# Binder variants against a SUKH-4 immunity protein

The target is the SUKH-4 immunity protein of a toxin-antitoxin system from Actinomycetes.

Target sequence: MLTARTLAEAQTYLSLLAAADDAPDAARPGPPETSLTEGEEAWTVHSELSDLAVPYASEHAARTLGVIFGLGVSQLVDAGQWILIAGTYARRALDADLAYTGEPGQDRRTVELNWQFAAEAVGEAIKFLPEDADRLPDDAFWSDLGVQLQREQPQRITRAQLTDDHEYYTGTLEDFRLLYGESS

Starting minibinder: MSAAEAFEILVRLYEFLVRELNEQKREVERLIREGDPRAERELEKYEKRRKTAHRFLLRLIKLLANLWPGDEQLKRNLEGLYRRIERTFNS

In silico complex, binder last:
């Protein structure tokens, strides 16, 4: 049984499995149906596609440090998949942000979460960069989607591009908060 | 969502933010005319929000360009919007 660092990573992995036959830039389908059971040291996330263990200690450490997908480098989702996930969250964030005008009852939280998820997903890809490397190494890609992105879109796996993406997603969230949060 | 749809929505957001900033500016001008003690702080809030809106829109332009990098029609449309934004915010 595979292990995810957090419940959020587990759901991300299952969503990638559900969308496995889509092009890398295609919108990901909604999350698959799952159930959760509690064990002695871990949850088990159950789905038709896969069962995943999520250790309590790993989830709690991530929550304590305020990270969404987990501490350390993913063993479950490769760097190319993280880049595609970031793009998906950025498109959702943009769609929600463009519809948001600050009126009462509008869903501010969805905008903020999608920008945050986009930024943190790029951060997961950046973790695969060795300290002195200018691009993600070949061993950071093992999924069909990740290998395809590496081959077809090599401009997206450079340190410069990943750093720029992270700064844009983070900066957009900050600016959104300034535009709409300071009016109270 | 297609590139064309995303561009049209970005234009609407730009127009919305400009309207909101113009309304805020008119309120600041009213406070100044009336000698309201809040005028200086509200002017400062307006100036900060104006700079933030400008930076935000430019970030969204770049984000759209990066999401559809081979779309020549989107590229032309974004260049036009960029010029329009610069005329608005650099006046």
């Amino acid at each position: 049984m595979l292990t995810a660092r957090t419940l959020a990573e587990a759901q991300t992995y299952l969503s990638l499995l559900a969308a496995a036959d889509d092009a890398p830039d295609a919108a990901r389908p909604g999350p698959p149906e799952t159930s959760l059971t509690e064990g002695e040291e871990a949850w088990t996330v159950h789905s038709e596609l896969s069962d995943l263990a999520v250790p309590y200690a790993s989830e709690h450490a991530a929550r304590t440090l305020g990270v969404i997908f987990g501490l350390g480098v993913s063993q479950l989702v490769d760097a190319g998949q993280w880049i595609l996930i970031a793009g998906t969250y950025a498109r959702r964030a943009l769609d929600a942000d463009l519809a948001y005008t600050g009126e009462p009852g509008q869903d501010r939280r969805t905008v903020e979460l999608n920008w945050q998820f986009a930024a943190e997903a790029v951060g997961e890809a950046i973790k695969f960069l060795p300290e002195d490397a200018d691009r993600l190494p070949d061993d950071a890609f093992w999924s069909d989607l990740g290998v395809q992105l590496q081959r077809e879109q090599p401009q997206r796996i450079t340190r410069a591009q990943l750093t720029d993406d992270h700064e844009y997603y983070t900066g957009t969230l900050e600016d959104f908060r300034l535009l709409y949060g300071e009016s109270s | 969502m297609s590139a064309a749809e995303a561009f049209e929505i970005l234009v609407r957001l730009y127009e919305f933010l400009v309207r909101e900033l113009n309304e805020q500016k008119r309120e600041v001008e009213r406070l100044i005319r009336e000698g309201d003690p809040r005028a200086e702080r509200e002017l400062e809030k307006y100036e900060k929000r104006r700079k933030t809106a400008h930076r935000f829109l430019l970030r969204l332009i770049k984000l759209l360009a990066n999401l559809w990098p081979g779309d020549e029609q989107l590229k032309r449309n974004l260049e036009g919007l960029y010029r329009r934004i610069e005329r608005t915010f650099n006046s």

All structures and binding outcomes here are a computer model's predictions, not measurements.

## Helix 2 and the target surface from L94 to L179

The first mutant makes the changes A53W and R59Y in the binder's helix 2, and it ranks about level with the start. A53 only grazes target L179, and W53 finds no lasting partner. R59 lies against target Y168 and G171 and forms a salt bridge with D175, whereas Y59 rests on target D175, L178 and L179. The binder adopts a different pose, so the tie says little about the arginine's value in the original one. The start remains the working design.

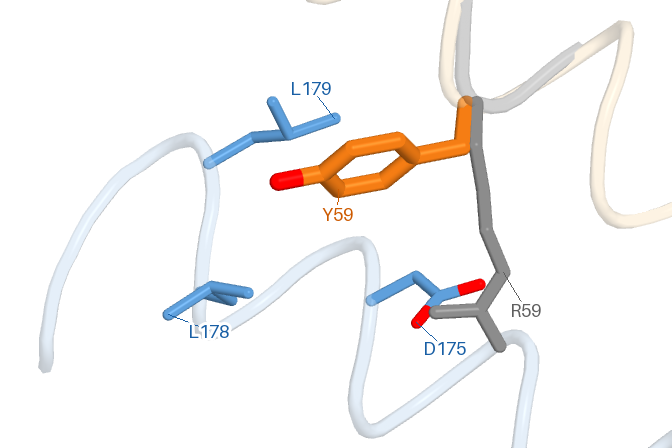
R59Y near target D175, L178 and L179, with the old binder laid onto the new pose, the old side chain gray, the new one orange and target residues blue. Throughout, dashed lines are the polar contacts of just the one model drawn; some don't hold up in repeat predictions, and the text doesn't count them.

With L60W and K62F, also in helix 2, predicted affinity is far lower. In the working design, L60 sits against target L94 and W115, and K62 against target Y168. The mutant cannot be placed reliably, so its contacts are unknown. Tryptophan may be too large for the leucine's space, but the two changes cannot be judged separately. Neither is kept.

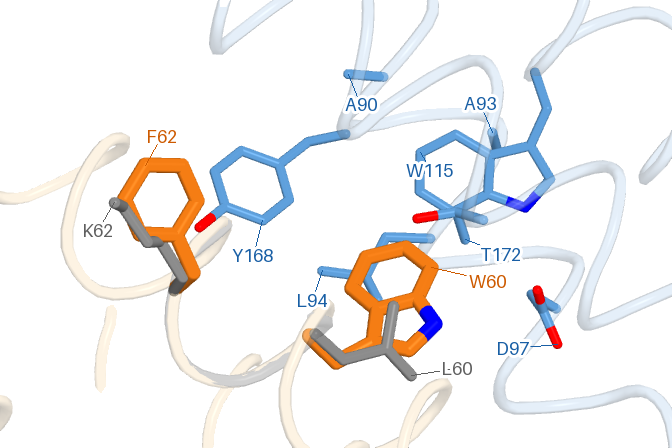
L60W and K62F, laid onto the earlier design's pose, with target A90, A93, L94, D97, W115, Y168 and T172.

L64H, further along the helix, has a negative predicted effect and is dropped. Binder L64 makes a hydrophobic contact with target L94, and with histidine the binding pose becomes uncertain. A polar ring is probably a poor partner for the target's leucine.

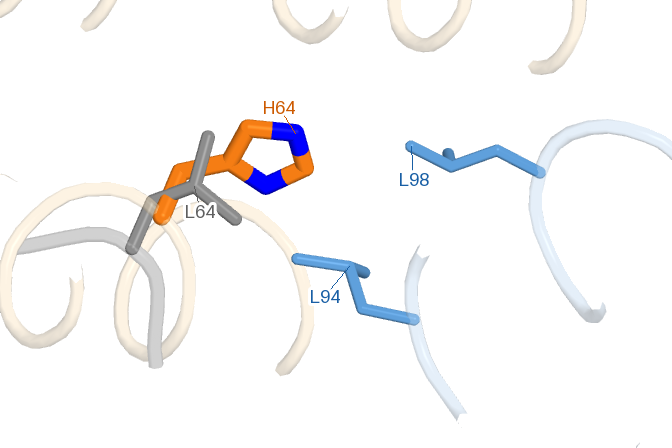
L64H beside target L94 and L98.

## Helix 1, the N-terminus and the neighboring face of helix 2

The helix 1 mutant I9G with F16L ranks far higher and becomes the working design. I9 rests on target L98, which G9 hardly reaches, while L16 keeps the contact that F16 has with target T101. The gains appear elsewhere: binder M1 meets target L94, binder R49 settles against target L179, and binder R59 forms a hydrogen bond to the backbone of target G171. Less bulk on helix 1 may let the whole binder seat better, though neither change can take the credit alone.

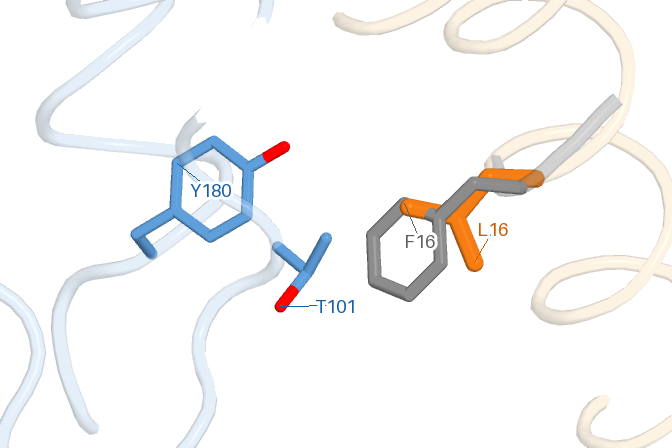
F16L with target T101 and Y180.

Predicted affinity falls when L10F in helix 1 is paired with F56W in helix 2, and both are discarded. F10 largely gives up the contact of L10 with target L98. Binder F56 nestles among target D97, T172, D175, F176 and L179, but W56 no longer reaches D97 or F176. The newly gained contacts of binder R49 and R59 disappear, and binder L60 leaves target W115. One or both of the larger side chains may be holding the surfaces apart.

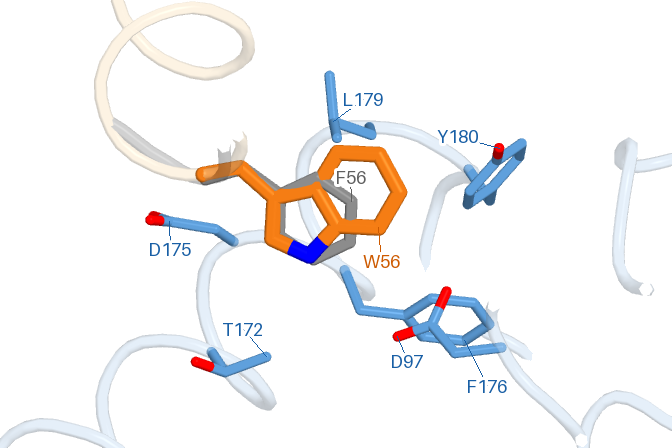
F56W among target D97, T172, D175, F176, L179 and Y180.

For M1H at the N-terminus together with K62D in helix 2, the predicted effect is strongly negative. M1 touches target L94 and D95, and H1 retains only D95. D62 stays on target Y168 and adds a hydrogen bond to it, while binder R59 loses that ring. The backbone of binder L67 also gains a hydrogen bond to target R91. The new polar contacts may not repay the lost packing, and an aspartate may be unwelcome near an acidic target helix. The working design stays as it is.

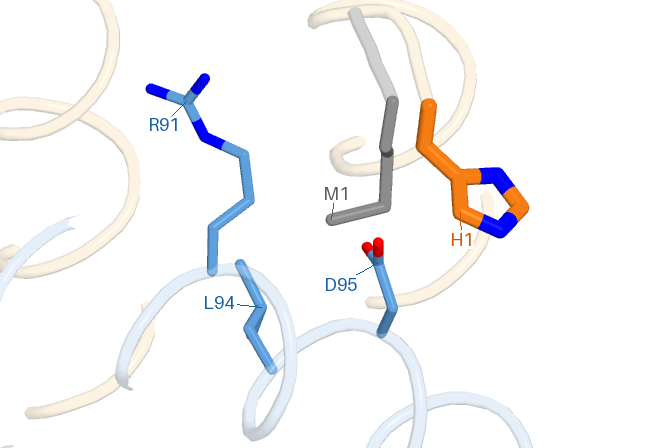
M1H near target R91, L94 and D95.

## The ends of helix 2

L64I ranks higher and is carried forward. Both side chains lie against target L94, so the contacts alone do not explain the gain. Isoleucine keeps the hydrophobic character that histidine lacks, and its branch close to the backbone may fit this spot better than leucine's shape does.

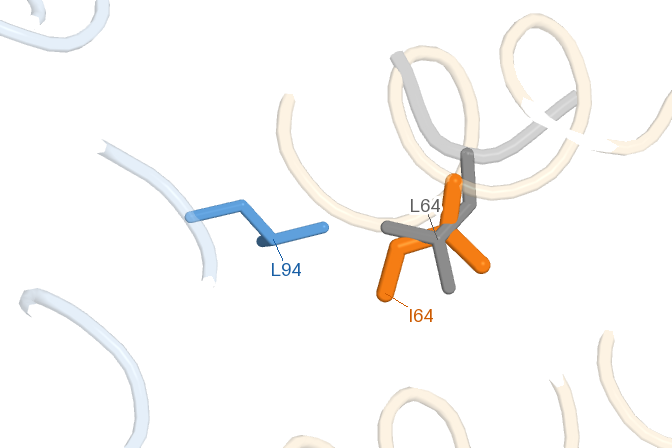
L64I next to target L94.

Adding L63I and L67M raises predicted affinity, and both join the working design. I63 keeps the contacts of L63 with target W115 and Y169 and also reaches Y168. Where L67 meets only target R91, M67 extends across A90, R91 and L94. Binder R55 also gains packing against target D175. Isoleucine seems to suit the aromatic cluster, and flexible methionine can follow the nonpolar stem of the target's arginine, but the share of each change is unknown.

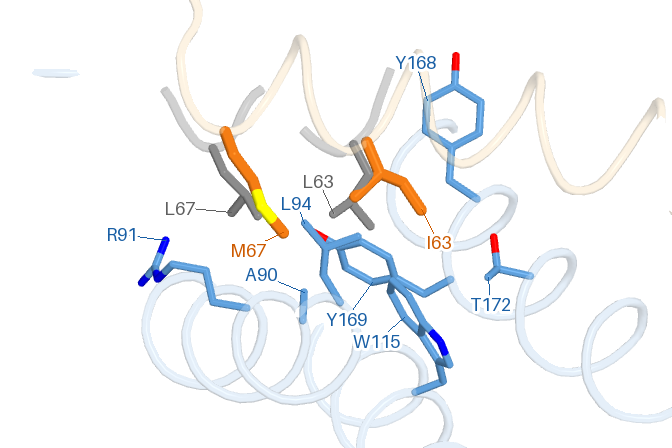
L63I and L67M with target A90, R91, L94, W115, Y168, Y169 and T172.

The mutant carrying K48M and M67R ranks lower and is set aside. M48 loses the salt bridge from K48 to target E182 and finds nothing steady in its place. R67 forms a salt bridge with target D95, but it gives up A90 and L94 and brings its positive charge close to target R91. Binder R49 and R59 lose their hydrogen bonds to the target backbone, and binder I63 leaves target Y168. The missing salt bridge, the repulsion or the reduced packing could each contribute.

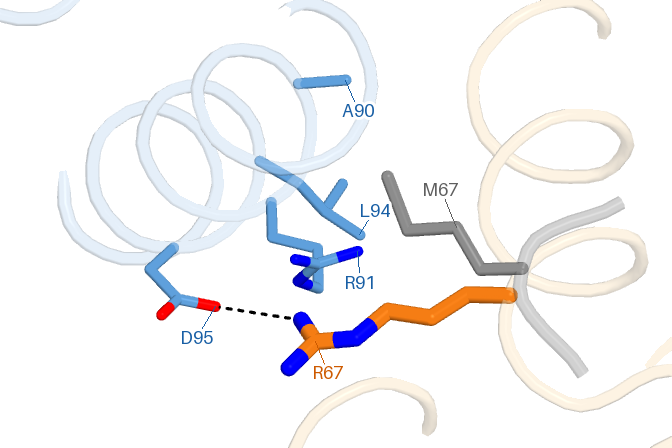
M67R with target A90, R91, L94 and D95.

## Around target T101, Y168 and L178

E20Q in helix 1 leaves predicted affinity about the same and is not adopted. Glutamate and glutamine both merely brush target T101, which suggests that the charge at this peripheral position matters little.

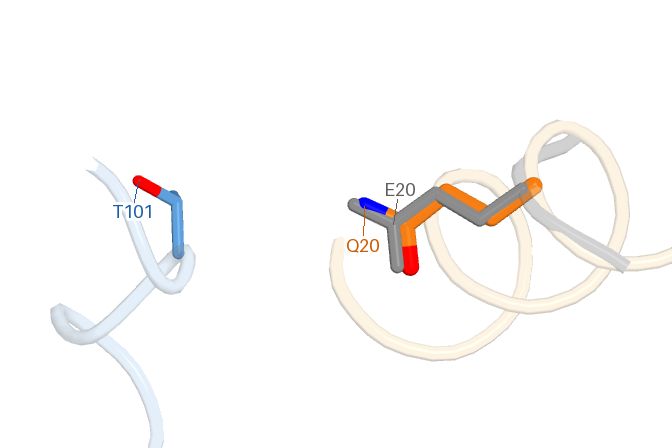
E20Q near target T101.

The predicted effect of K62M in helix 2 is neutral, so the lysine stays. Methionine lies on target Y168 as lysine does, and binder R59 regains contact with that ring. Position 62 therefore seems not to need a positive charge, perhaps because the long, unbranched chain supplies the contact.

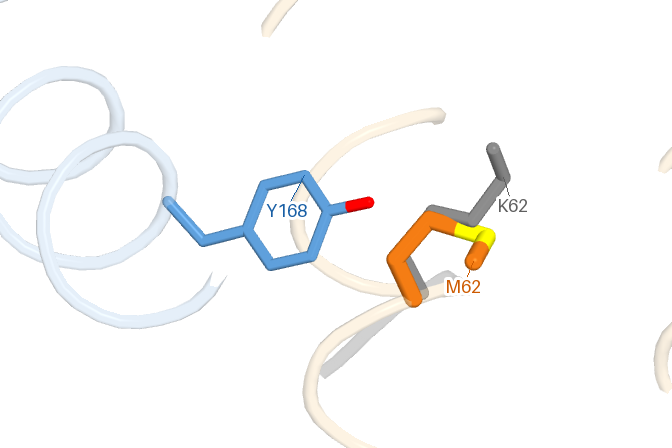
K62M beside target Y168.

T52I, in the same helix, ranks alongside the working design and is not retained. Either residue touches target D175, L178 and L179, although binder R55 loses its packing against target D175 in the mutant. This partly charged, partly nonpolar patch appears to accept either branched side chain, with no need for the threonine hydroxyl.

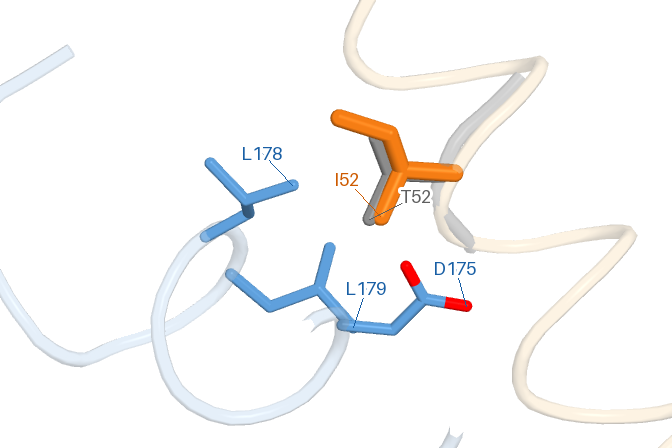
T52I with target D175, L178 and L179.

Back in helix 1, L16S makes no real difference to the ranking, and leucine is kept. L16 contacts target T101, while the shorter serine has no stable partner. That contact seems dispensable. If position 16 contributes to the earlier gain from I9G with F16L, removing the phenylalanine is a likelier reason than anything particular to leucine.

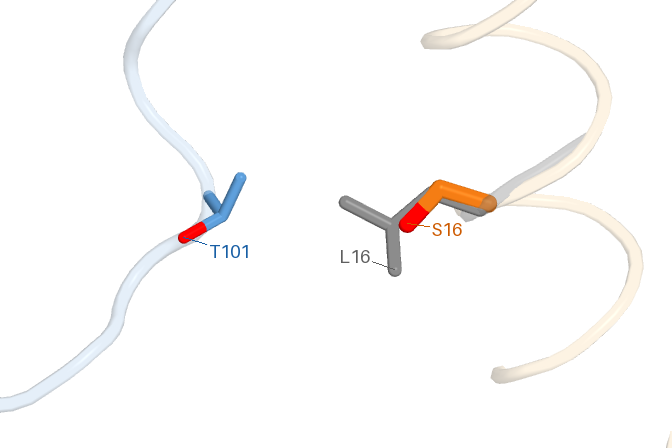
L16S near target T101.

Combining K48A and K62L in helix 2 gives much lower predicted affinity, and neither change is kept. A48 cannot make the lysine's salt bridge to target E182, while L62 still touches target Y168. The pose shifts, binder R49 loses both its packing and its backbone hydrogen bond at target L179, and binder I63 parts from target Y168. Both mutants lacking K48 rank lower, which suggests that its salt bridge steadies this end of the interface. Each carries a second change, however, and here the branched leucine could also be responsible.

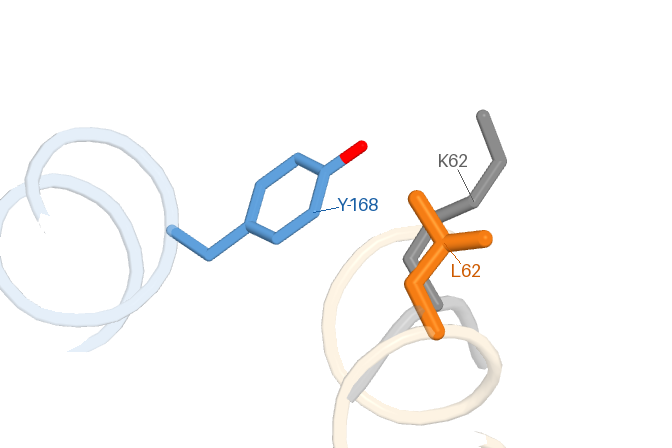
K62L beside target Y168.

## Helix 2 opposite target G171 and L94

R59Y paired with K62I ranks far lower, leaving the working design unchanged. R59 lies against target G171, hydrogen bonds to its backbone and forms a salt bridge with target D175, while K62 rests on target Y168. No dependable pose emerges for the mutant. Losing the arginine's polar contacts is a plausible cost, but R59Y is tolerated in the first mutant, with another background and another pose. The branched isoleucine at 62 may matter as much.

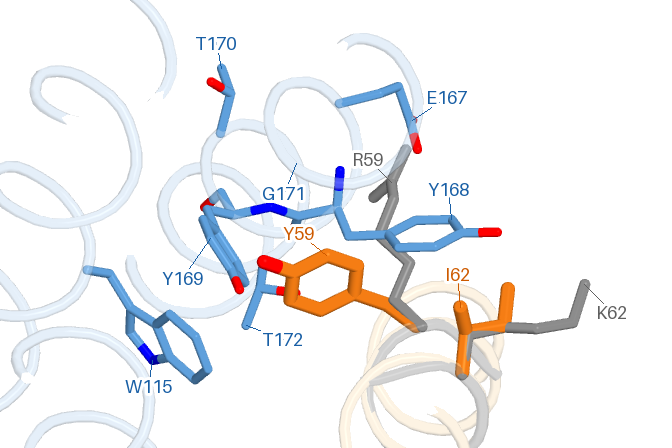
R59Y and K62I, laid onto the earlier design's pose, with target W115, E167, Y168, Y169, T170, G171 and T172.

With I64V, predicted affinity is essentially unchanged, and isoleucine stays. Valine preserves the contact with target L94. Elsewhere, binder L13 picks up target L98 and binder F56 loses target D97. Since valine matches isoleucine, which outranks leucine, and histidine does worse than leucine, position 64 appears to prefer a hydrophobic, beta-branched side chain.

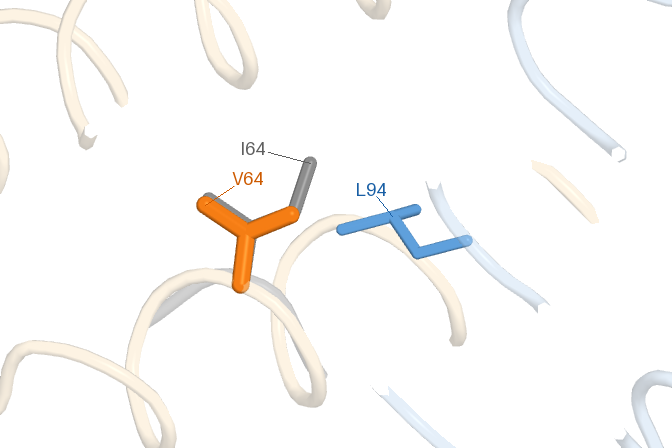
I64V next to target L94.

## The whole interface

The best design overall carries I9G, F16L, L63I, I64 in place of L64, and L67M. It ranks far higher than the start, and its interface is predicted with confidence.

Final sequence: MSAAEAFEGLVRLYELLVRELNEQKREVERLIREGDPRAERELEKYEKRRKTAHRFLLRLIKIIANMWPGDEQLKRNLEGLYRRIERTFNS

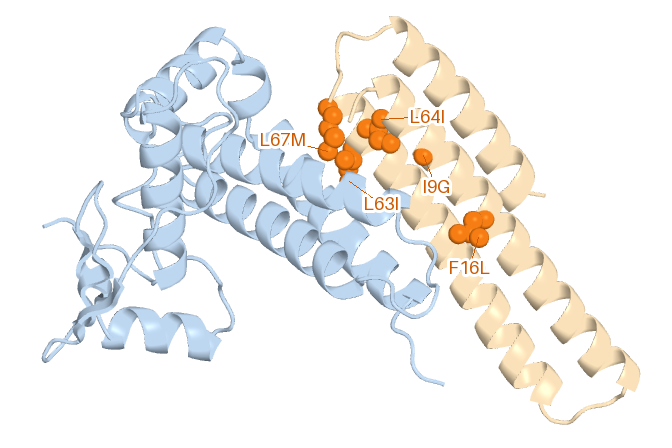
The final complex, with the target pale blue, the binder pale orange and the side chains that differ from the start as orange spheres.

The predictions favor a binder whose helix 2 presents a closely fitted hydrophobic face. At its center, F56 sits among target D97, T172, D175, F176 and L179, and L60 meets target W115. Further along, the preferred residues are isoleucine at 63 against target W115, Y168 and Y169, isoleucine or valine at 64 against target L94, and methionine at 67 across target A90, R91 and L94. The support for positions 63 and 67 comes from their joint change.

Beside that face, the highest-ranked designs keep basic residues opposite the target's acidic ones: K48 pairs with target E182, and R55 and R59 with target D175. Binder R49 and R59 also hydrogen bond to the target backbone at L179 and G171, respectively. None of these residues is changed alone, so their individual value is inferred. Position 62 does equally well with lysine or methionine against target Y168.

On helix 1, the predictions favor reduced bulk at positions 9 and 16 taken together, with L10 on target L98 and the N-terminal M1 over target L94, D95 and L98. There is latitude for serine at 16, glutamine at 20 and, in helix 2, isoleucine at 52.

The clearest thing to avoid is histidine at 64. Paired changes also argue against larger aromatics at 10, 56 and 60, histidine at 1, arginine at 67 beside target R91, loss of K48, and acidic, aromatic or branched residues at 62. Tyrosine at 59 brings no predicted gain in either pairing.